Engineer: The target is a bacterial transcriptional regulator of the XRE family: MKPYELGQFIKAKRKEKKITQADLAKQAGISRQTLSKLEQGKLALVSIRTLFVVLDILGYELKVVPKNTLLPPLGEELDF

The starting minibinder is: SIYRLFREFLSFLRSFIEENLADDPERQRDLLAFLADDIDEAEDLKDASEARLEEMFQVVIQDFRQLIPEAVEEFLRRVNQ

Modelled complex:
Amino acid sequence: MKPYELGQFIKAKRKEKKITQADLAKQAGISRQTLSKLEQGKLALVSIRTLFVVLDILGYELKVVPKNTLLPPLGEELDF
Amino acid sequence: SIYRLFREFLSFLRSFIEENLADDPERQRDLLAFLADDIDEAEDLKDASEARLEEMFQVVIQDFRQLIPEAVEEFLRRVNQ
């Protein structure tokens, strides 16, 4: 997932919960400016801690997985 | 109305930043991106209570007063005329 896509995901999930940037920033203990940078995908300008806290508030966690290349989403061929 | 004044403030900020920060394009771009989030959220606040709108307006004023105080001062001058 690219930084831009991660930022847009966070914004979309915040809007789904109908909370403002101000609300989420307050819960995460960060400034509205920091949250705005994160939602823009400017990950170099935010701490990794900020990313984890924001995702946790939205109900998400990060997981390290092998890169998925050409396998289908359902693993029927993999059951062999 | 408070919503109308809030929208006028956001519109004023955008024009001010576009017109007055051309010589600092990184700052201009960052402020416009930050402001765009407020404009987007303002649409979601269209039917919000007056108290919620006042709270949100205060938050936005406070943040932009820190970031570009000359724009906030100019807006307040216009409103008080």
């Amino acid at each position: 997932m690219k930084p831009y896509e991660l930022g847009q995901f966070i914004k979309a999930k915040r809007k789904e919960k109908k909370i403002t940037q101000a609300d989420l920033a307050k819960q995460a203990g960060i400034s509205r400016q920091t949250l705005s940078k994160l939602e823009q995908g400017k990950l170099a300008l935010v701490s990794i801690r900020t990313l984890f806290v924001v995702l946790d508030i939205l109900g998400y966690e990060l997981k390290v997985v092998p890169k998925n290349t050409l396998l289908p989403p359902l693993g029927e061929e993999l059951d062999f | 109305s408070i919503y109308r004044l809030f929208r006028e403030f956001l519109s004023f900020l955008r024009s001010f930043i576009e017109e007055n920060l051309a010589d600092d394009p990184e700052r201009q771009r960052d402020l416009l991106a930050f402001l765009a989030d407020d404009i987007d959220e303002a649409e979601d606040l269209k039917d919000a209570s007056e108290a919620r709108l006042e709270e949100m307006f205060q938050v936005v004023i406070q943040d932009f007063r820190q970031l570009i105080p000359e724009a906030v001062e100019e807006f307040l001058r216009r409103v008080n005329q």

Analyst: All structures and outcomes here come from computational predictions of the interface, not from measurements.

Engineer: In the first round, which way does p.Asp37Thr/p.Asp40Glu/p.Glu41Phe/p.Val59Gln in the binder push binding?

Analyst: Downward, by prediction, and the variant cannot be placed reliably. The three original acids, on binder helix 2, form salt bridges with target Lys11, Arg14 and Lys15, while binder Val59 rests against target Arg32. Losing two negative charges may hurt, but no substitution is isolated.

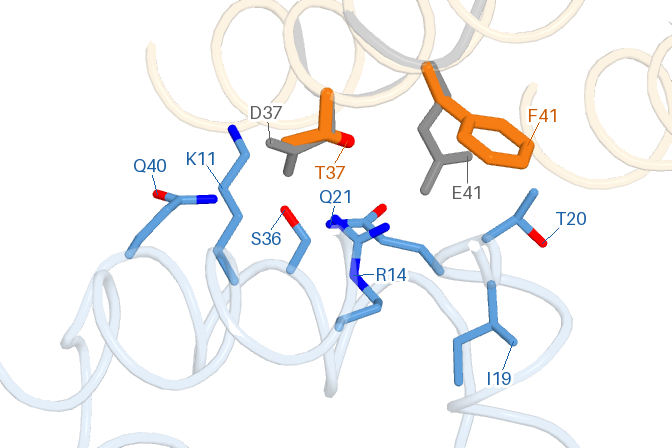
Binder p.Asp37Thr/p.Glu41Phe is laid onto the earlier pose, with old side chains gray, new ones orange, and target residues, including Lys11, Arg14 and Gln21, blue. The close-ups each come from a single predicted structure, whose polar contacts are dashed; the discussion ignores those that don't recur across predictions.

Engineer: Is the starting binder improved by p.Glu41Leu alone?

Analyst: It appears not; predicted binding worsens. Binder Glu41 pairs with target Arg14 and hydrogen bonds to the backbone of target Gln21. A leucine side chain can do neither, which probably explains the loss, though its own placement is uncertain.

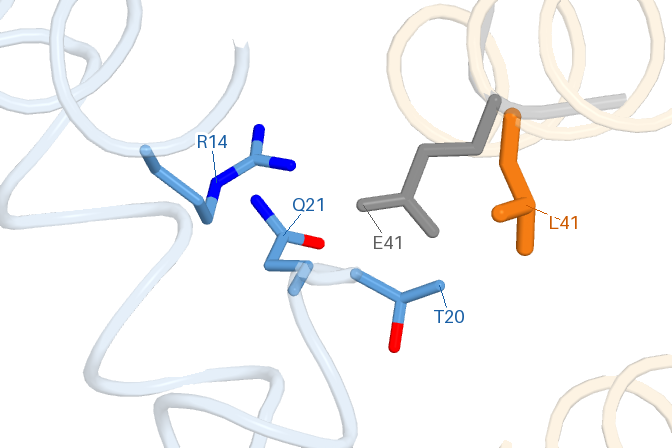
Binder p.Glu41Leu is shown with target Arg14, Thr20 and Gln21.

Engineer: Does the p.Ala42Glu/p.Ala51Gly variant bind less well than the incumbent?

Analyst: No, it is predicted to bind about as well. Neither binder alanine has a steady target contact, which may be why, although the variant's pose is unsettled. The starting design remains the incumbent.

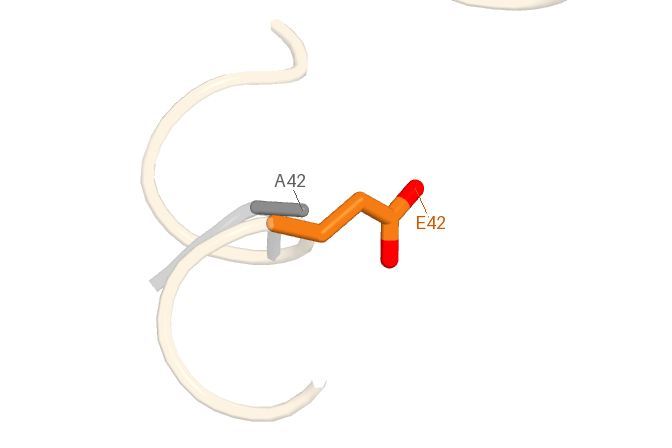
Binder p.Ala42Glu is shown with no target residue close enough to draw.

Engineer: Evaluate how p.Glu41Asp/p.Met56Gln affects the binder.

Analyst: It probably outperforms the incumbent, and both substitutions carry forward. The shorter Asp41 keeps the links to target Arg14 and the Gln21 backbone and adds a salt bridge to target Lys15. On binder helix 3, Met56 lies against target Thr20 and Ala22, whereas Gln56 hydrogen bonds to Thr20. Either polar gain could be responsible, even as some other contacts disappear.

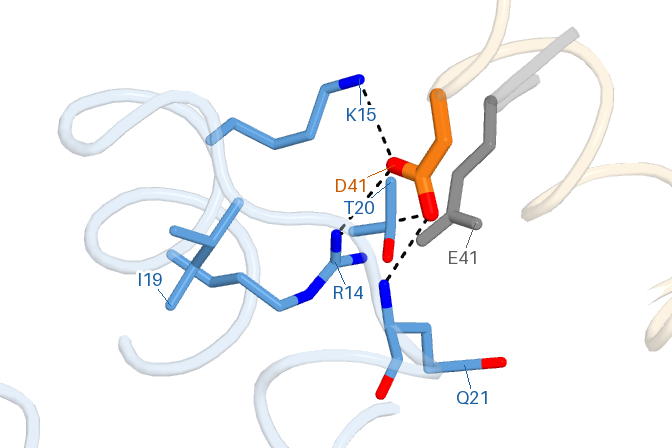
Binder p.Glu41Asp is shown with target Arg14, Lys15, Thr20 and Gln21.

Engineer: In which direction does p.Asp38Ser push binding?

Analyst: Sharply upward in the prediction, making this the incumbent. On binder helix 2, a salt bridge to target Arg32 becomes a hydrogen bond. Binder Asp63 already pairs with that arginine, so a small neutral partner may suit it better than another acid that must shed water. Binder Asp37 also regains a hydrogen bond to target Ser36, while losing its bridge to target Lys11.

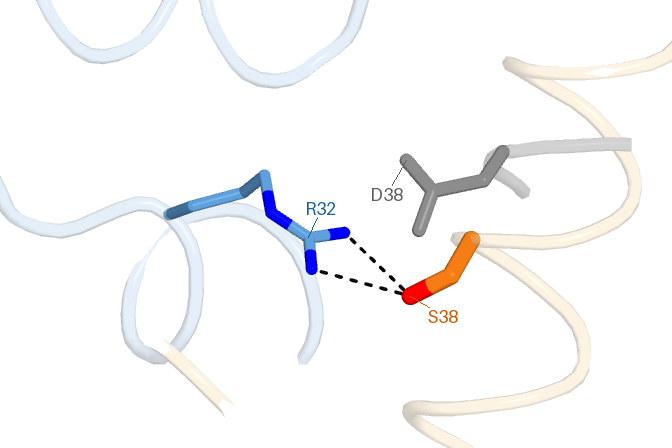
Binder p.Asp38Ser is shown with target Arg32.

Engineer: Is this binder improved by p.Phe34Leu?

Analyst: It appears not; predicted binding hardly changes, so Phe34 stays. From binder helix 2, its ring lies across target Arg32, Gln33 and Ser36. Leucine keeps the contacts with Arg32 and Gln33, suggesting that another sizeable hydrophobic side chain can do much the same job.

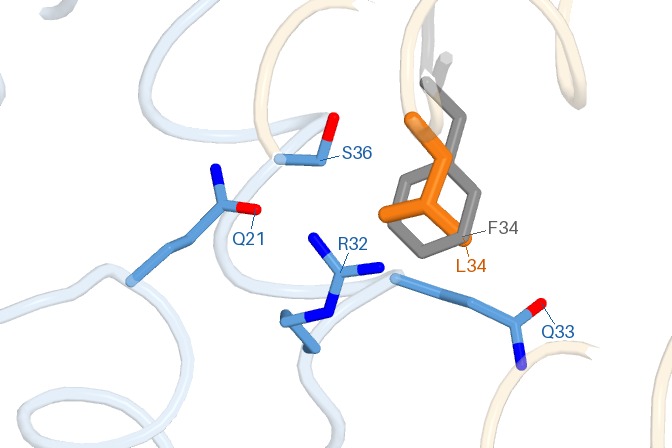
Binder p.Phe34Leu is shown with target Arg32, Gln33 and Ser36.

Engineer: Does the p.Asp44Thr variant bind less well than the incumbent?

Analyst: Yes, less well, as modelled. Asp44 on binder helix 2 forms a salt bridge with target Lys15, while threonine leans on target Thr20 instead. That modest packing seems a poor exchange for a charge pair.

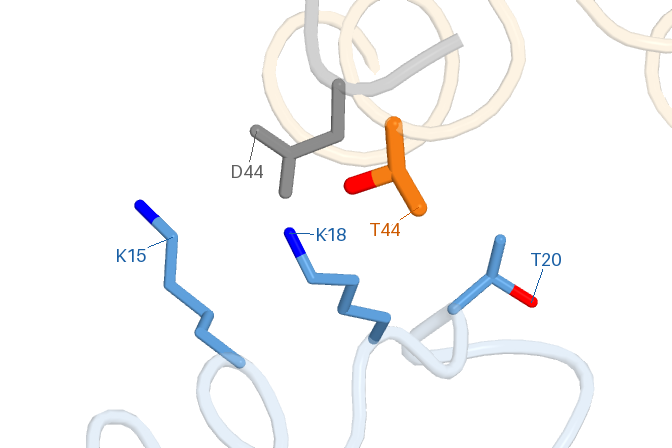
Binder p.Asp44Thr is shown with target Lys15, Lys18 and Thr20.

Engineer: Evaluate p.Asp40Gln/p.Arg52Leu/p.Gln56Glu/p.Leu67Ala against the incumbent.

Analyst: It probably underperforms by a wide margin, and no dependable pose emerges. In the incumbent, binder Asp40 pairs with target Lys15 and binder Arg52 with target Asp23, while Gln56 and Leu67 only graze the target. Removing both salt bridges is a plausible cause, but the substitutions cannot be separated.

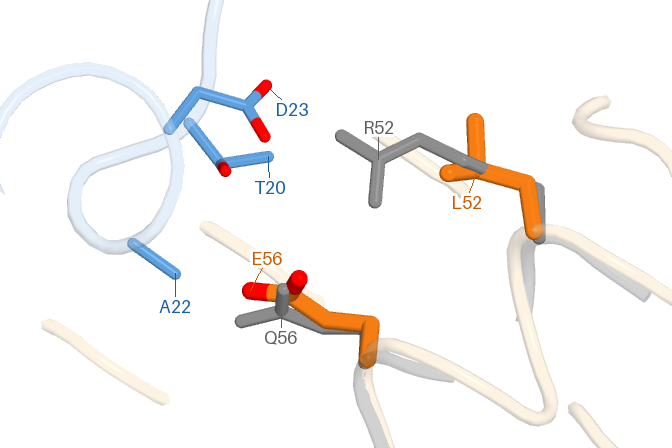
Binder p.Arg52Leu/p.Gln56Glu is laid onto the earlier pose beside target Thr20, Ala22 and Asp23.

Engineer: In which direction does p.Asp40Tyr push binding?

Analyst: Steeply downward, by prediction. Binder Tyr40 settles against target Lys11 and Lys15, and its backbone hydrogen bonds to Lys15, but the aspartate's salt bridge to that lysine is gone. This positive patch appears to value a complementary charge over added contact surface.

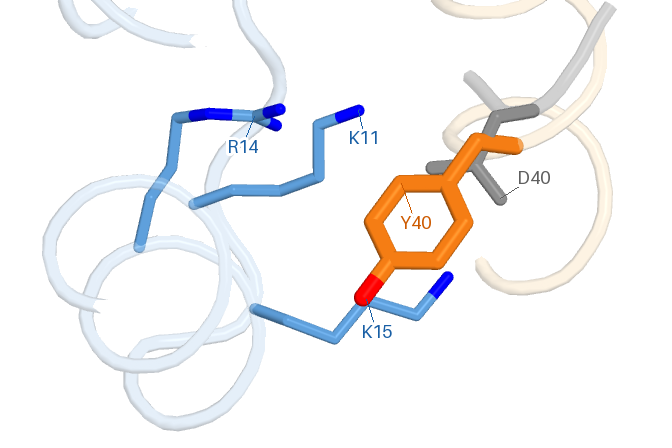
Binder p.Asp40Tyr is shown with target Lys11, Arg14 and Lys15.

Engineer: Is the binder improved by p.Phe34Leu/p.Leu67Asn?

Analyst: It appears not; computed binding worsens. Binder Leu34 again keeps target Arg32 and Gln33 and loses Ser36. Since that substitution alone is neutral, suspicion falls on Asn67 in binder helix 3, at least in this pairing. Both leucine and asparagine there merely brush target Gln33, so the contacts don't explain the drop.

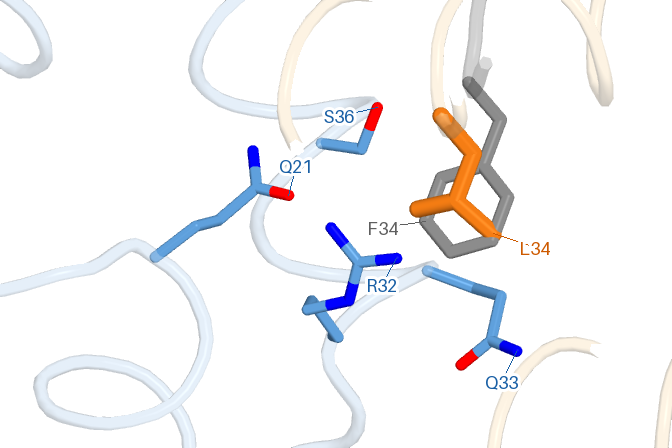
Binder p.Phe34Leu is shown with target Gln21, Arg32, Gln33 and Ser36.

Engineer: Does the p.Asp30Trp/p.Phe34Leu/p.Arg52Lys/p.Asp63Ser variant bind less well than the incumbent?

Analyst: Yes, far less well in the prediction, with no trustworthy placement. Binder Asp30 pairs with target Lys37 and Lys42, binder Arg52 with target Asp23, and binder Asp63 with target Arg32. Lysine preserves the charge at 52 and Leu34 is tolerated alone, so the lost acids are reasonable suspects, though neither is isolated.

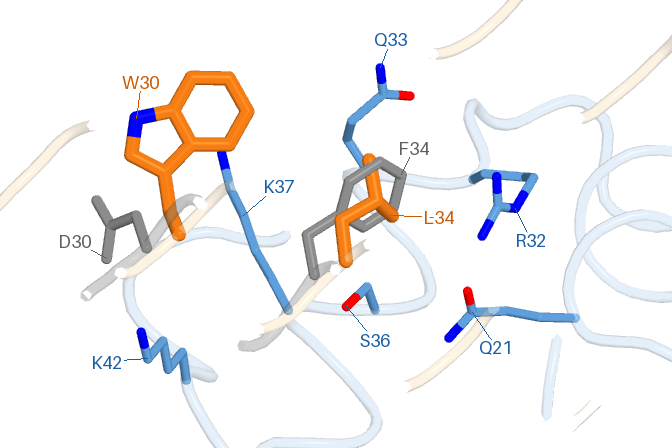
Binder p.Asp30Trp/p.Phe34Leu is shown with target Arg32, Gln33, Ser36, Lys37 and Lys42.

Engineer: Evaluate how p.Phe34Glu affects the binder.

Analyst: It probably falls far short of the incumbent. The pose is too uncertain to assign new contacts. Glutamate presumably cannot replace the ring's broad nonpolar surface against target Arg32, Gln33 and Ser36, so a nearby arginine is not reason enough to add an acid.

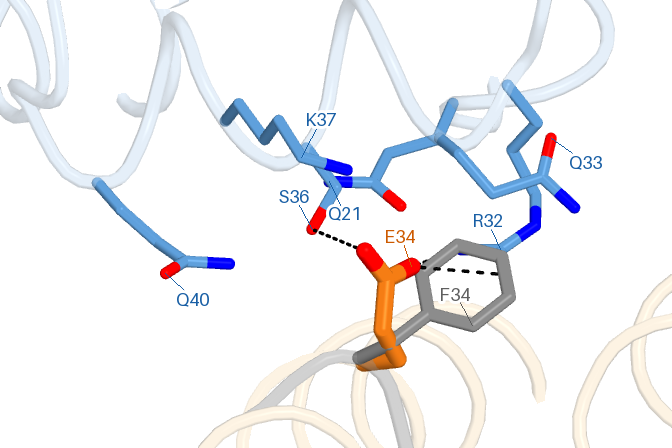
Binder p.Phe34Glu is shown with target Arg32, Gln33, Ser36 and Lys37.

Engineer: Which way does p.Phe34Asn push binding?

Analyst: Downward, as modelled. Binder Asn34 hydrogen bonds to target Arg32 but gives up the ring's packing. With leucine tolerated and glutamate strongly disfavored, the likely requirement here is hydrophobic bulk.

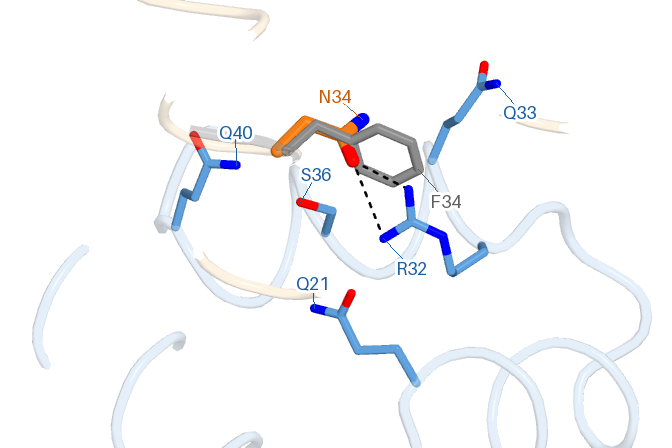
Binder p.Phe34Asn is shown with target Arg32, Gln33 and Ser36.

Engineer: Is the binder improved by p.Ala33Pro/p.Ala42Met/p.Lys46Arg/p.Val60Ile?

Analyst: It appears so; predicted binding improves, and all four substitutions join the incumbent. Binder Pro33 sits against target Gln40, and binder Ile60 against target Arg32, where alanine and valine hardly reach. Binder Met42 and the loop residue Arg46, like their predecessors, make no steady target contact. Binder Asp37 recovers its bridge to target Lys11, while binder Asp30 loses one to target Lys42. Closer packing may explain the gain, but no single substitution can take the credit.

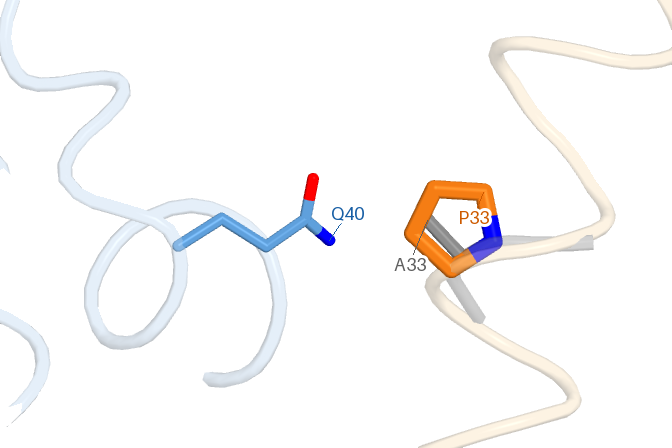
Binder p.Ala33Pro is shown with target Gln40.

Engineer: Does the p.Asp37Ile/p.Phe64Leu variant bind less well than this incumbent?

Analyst: Yes, it is expected to bind far less well, and its position on the target is unresolved. Binder Asp37 pairs with target Lys11 and hydrogen bonds to target Gln21 and Ser36, none of which an isoleucine side chain can do. Phe64 on binder helix 3 only skims target Arg32, making position 37 the likelier cause.

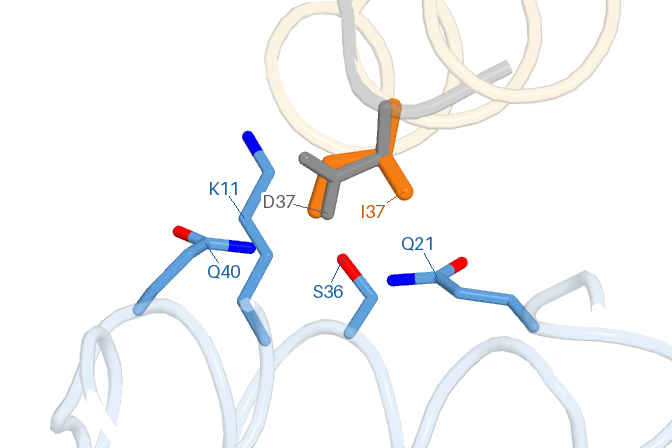
Binder p.Asp37Ile is shown with target Lys11, Gln21 and Ser36.

Engineer: Evaluate p.Asp37Asn/p.Phe64Tyr against the incumbent.

Analyst: It probably underperforms badly. Binder Asn37 still touches target Gln21 and hydrogen bonds to target Ser36, but loses the Lys11 salt bridge and the Gln21 hydrogen bond. Binder Tyr64, like phenylalanine, scarcely meets target Arg32. Since asparagine nearly matches aspartate in shape, charge seems important at 37, even with target Glu39 nearby, though the tyrosine may contribute.

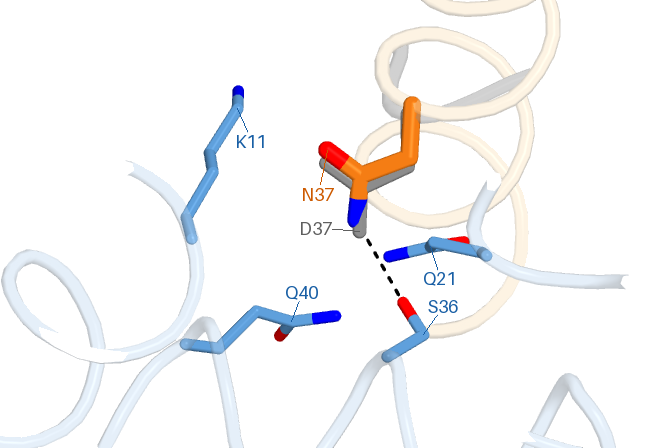
Binder p.Asp37Asn is shown with target Lys11, Gln21 and Ser36.

Engineer: In which direction does p.Asp37Glu/p.Arg52Glu/p.Gln56Phe/p.Ile60Tyr push binding?

Analyst: Far downward, by prediction. Binder Glu37 keeps the hydrogen bonds but misses target Lys11, and reversing the charge at 52 removes the bridge to target Asp23. Binder Phe56 trades hydrogen bonds with target Thr20 and Asp23 for packing, while binder Tyr60 still lies against target Arg32. The polar losses may add up, but their shares are unknown.

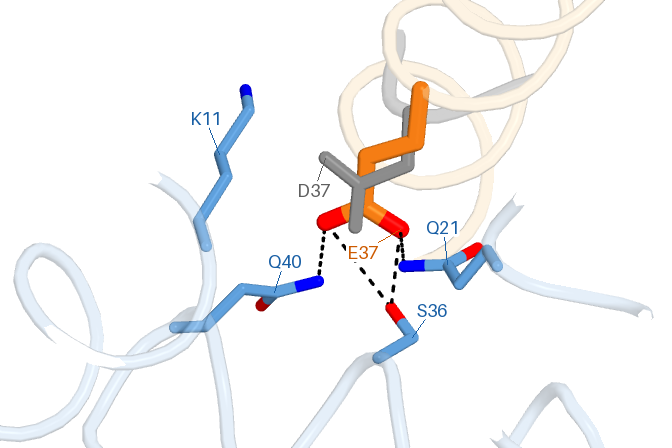
Binder p.Asp37Glu is shown with target Lys11, Gln21 and Ser36.

Engineer: Is the binder improved by p.Phe34Glu/p.Asp63Glu?

Analyst: It appears not; modelled binding worsens greatly. Binder Glu34 hydrogen bonds to target Ser36 and pairs with target Lys37. Binder Glu63 keeps the bridge to target Arg32 and adds packing there and on target Gln33. These contacts look attractive, yet apparently cannot make up for the missing ring, consistent with the earlier result for p.Phe34Glu alone.

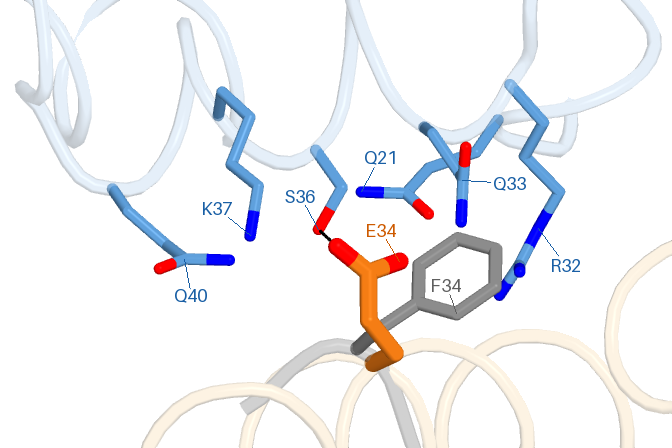
Binder p.Phe34Glu is shown with target Arg32, Gln33, Ser36 and Lys37.

Engineer: Does the p.Phe34Ala/p.Leu67Ile variant bind less well than the incumbent?

Analyst: Yes, much less well, as computed. Binder Ala34 hardly reaches target Arg32 and Ser36, and binder Ile67 only grazes target Gln33, which Leu67 rests against in this incumbent. Both sites lose packing, so both may contribute.

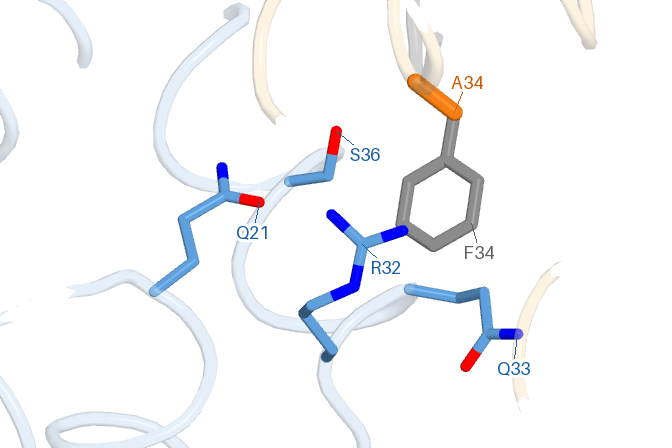
Binder p.Phe34Ala is shown with target Arg32, Gln33 and Ser36.

Engineer: Which design comes out best overall?

Analyst: The one carrying p.Ala33Pro/p.Asp38Ser/p.Glu41Asp/p.Ala42Met/p.Lys46Arg/p.Met56Gln/p.Val60Ile. It is predicted to bind far better than the start, with a confidently modelled interface.

Its sequence is: SIYRLFREFLSFLRSFIEENLADDPERQRDLLPFLADSIDDMEDLRDASEARLEEQFQVIIQDFRQLIPEAVEEFLRRVNQ

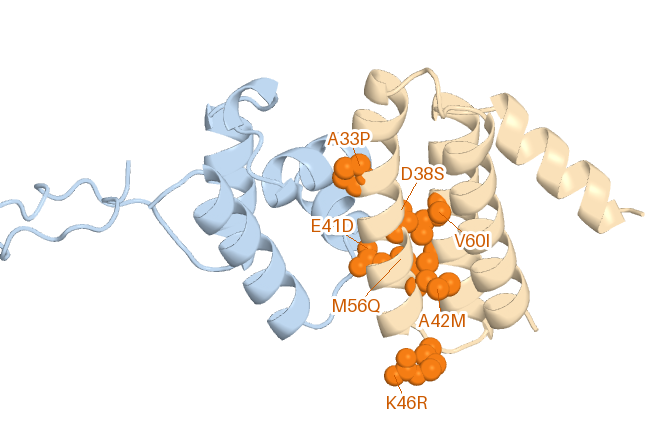
The whole final complex shows the target in pale blue and the binder in pale orange, with side chains that differ from the start as orange spheres.

Engineer: What does this target want from a binder?

Analyst: The predictions favor a row of acids on binder helix 2, Asp37, Asp40, Asp41 and Asp44, facing target Lys11, Arg14 and Lys15. Single substitutions support the need for charge at 40, 41 and 44. Every replacement of Asp37 also fares worse, though always alongside other changes.

Around target Arg32, Gln33 and Ser36, they favor a bulky hydrophobic residue at binder 34, phenylalanine or leucine, and a small neutral serine over aspartate at binder 38.

On binder helix 3, the favored design pairs Arg52 with target Asp23 and Asp63 with target Arg32, and hydrogen bonds Gln56 to target Thr20 and Asp23. Binder Pro33, Ile60 and Leu67 add nonpolar contact with target Gln40, Arg32 and Gln33, respectively. These preferences come from combined substitutions and are less certain.

The predictions argue against trading the acidic row for neutral or hydrophobic side chains, making binder position 34 small or polar, and assuming that a new salt bridge will repay lost packing.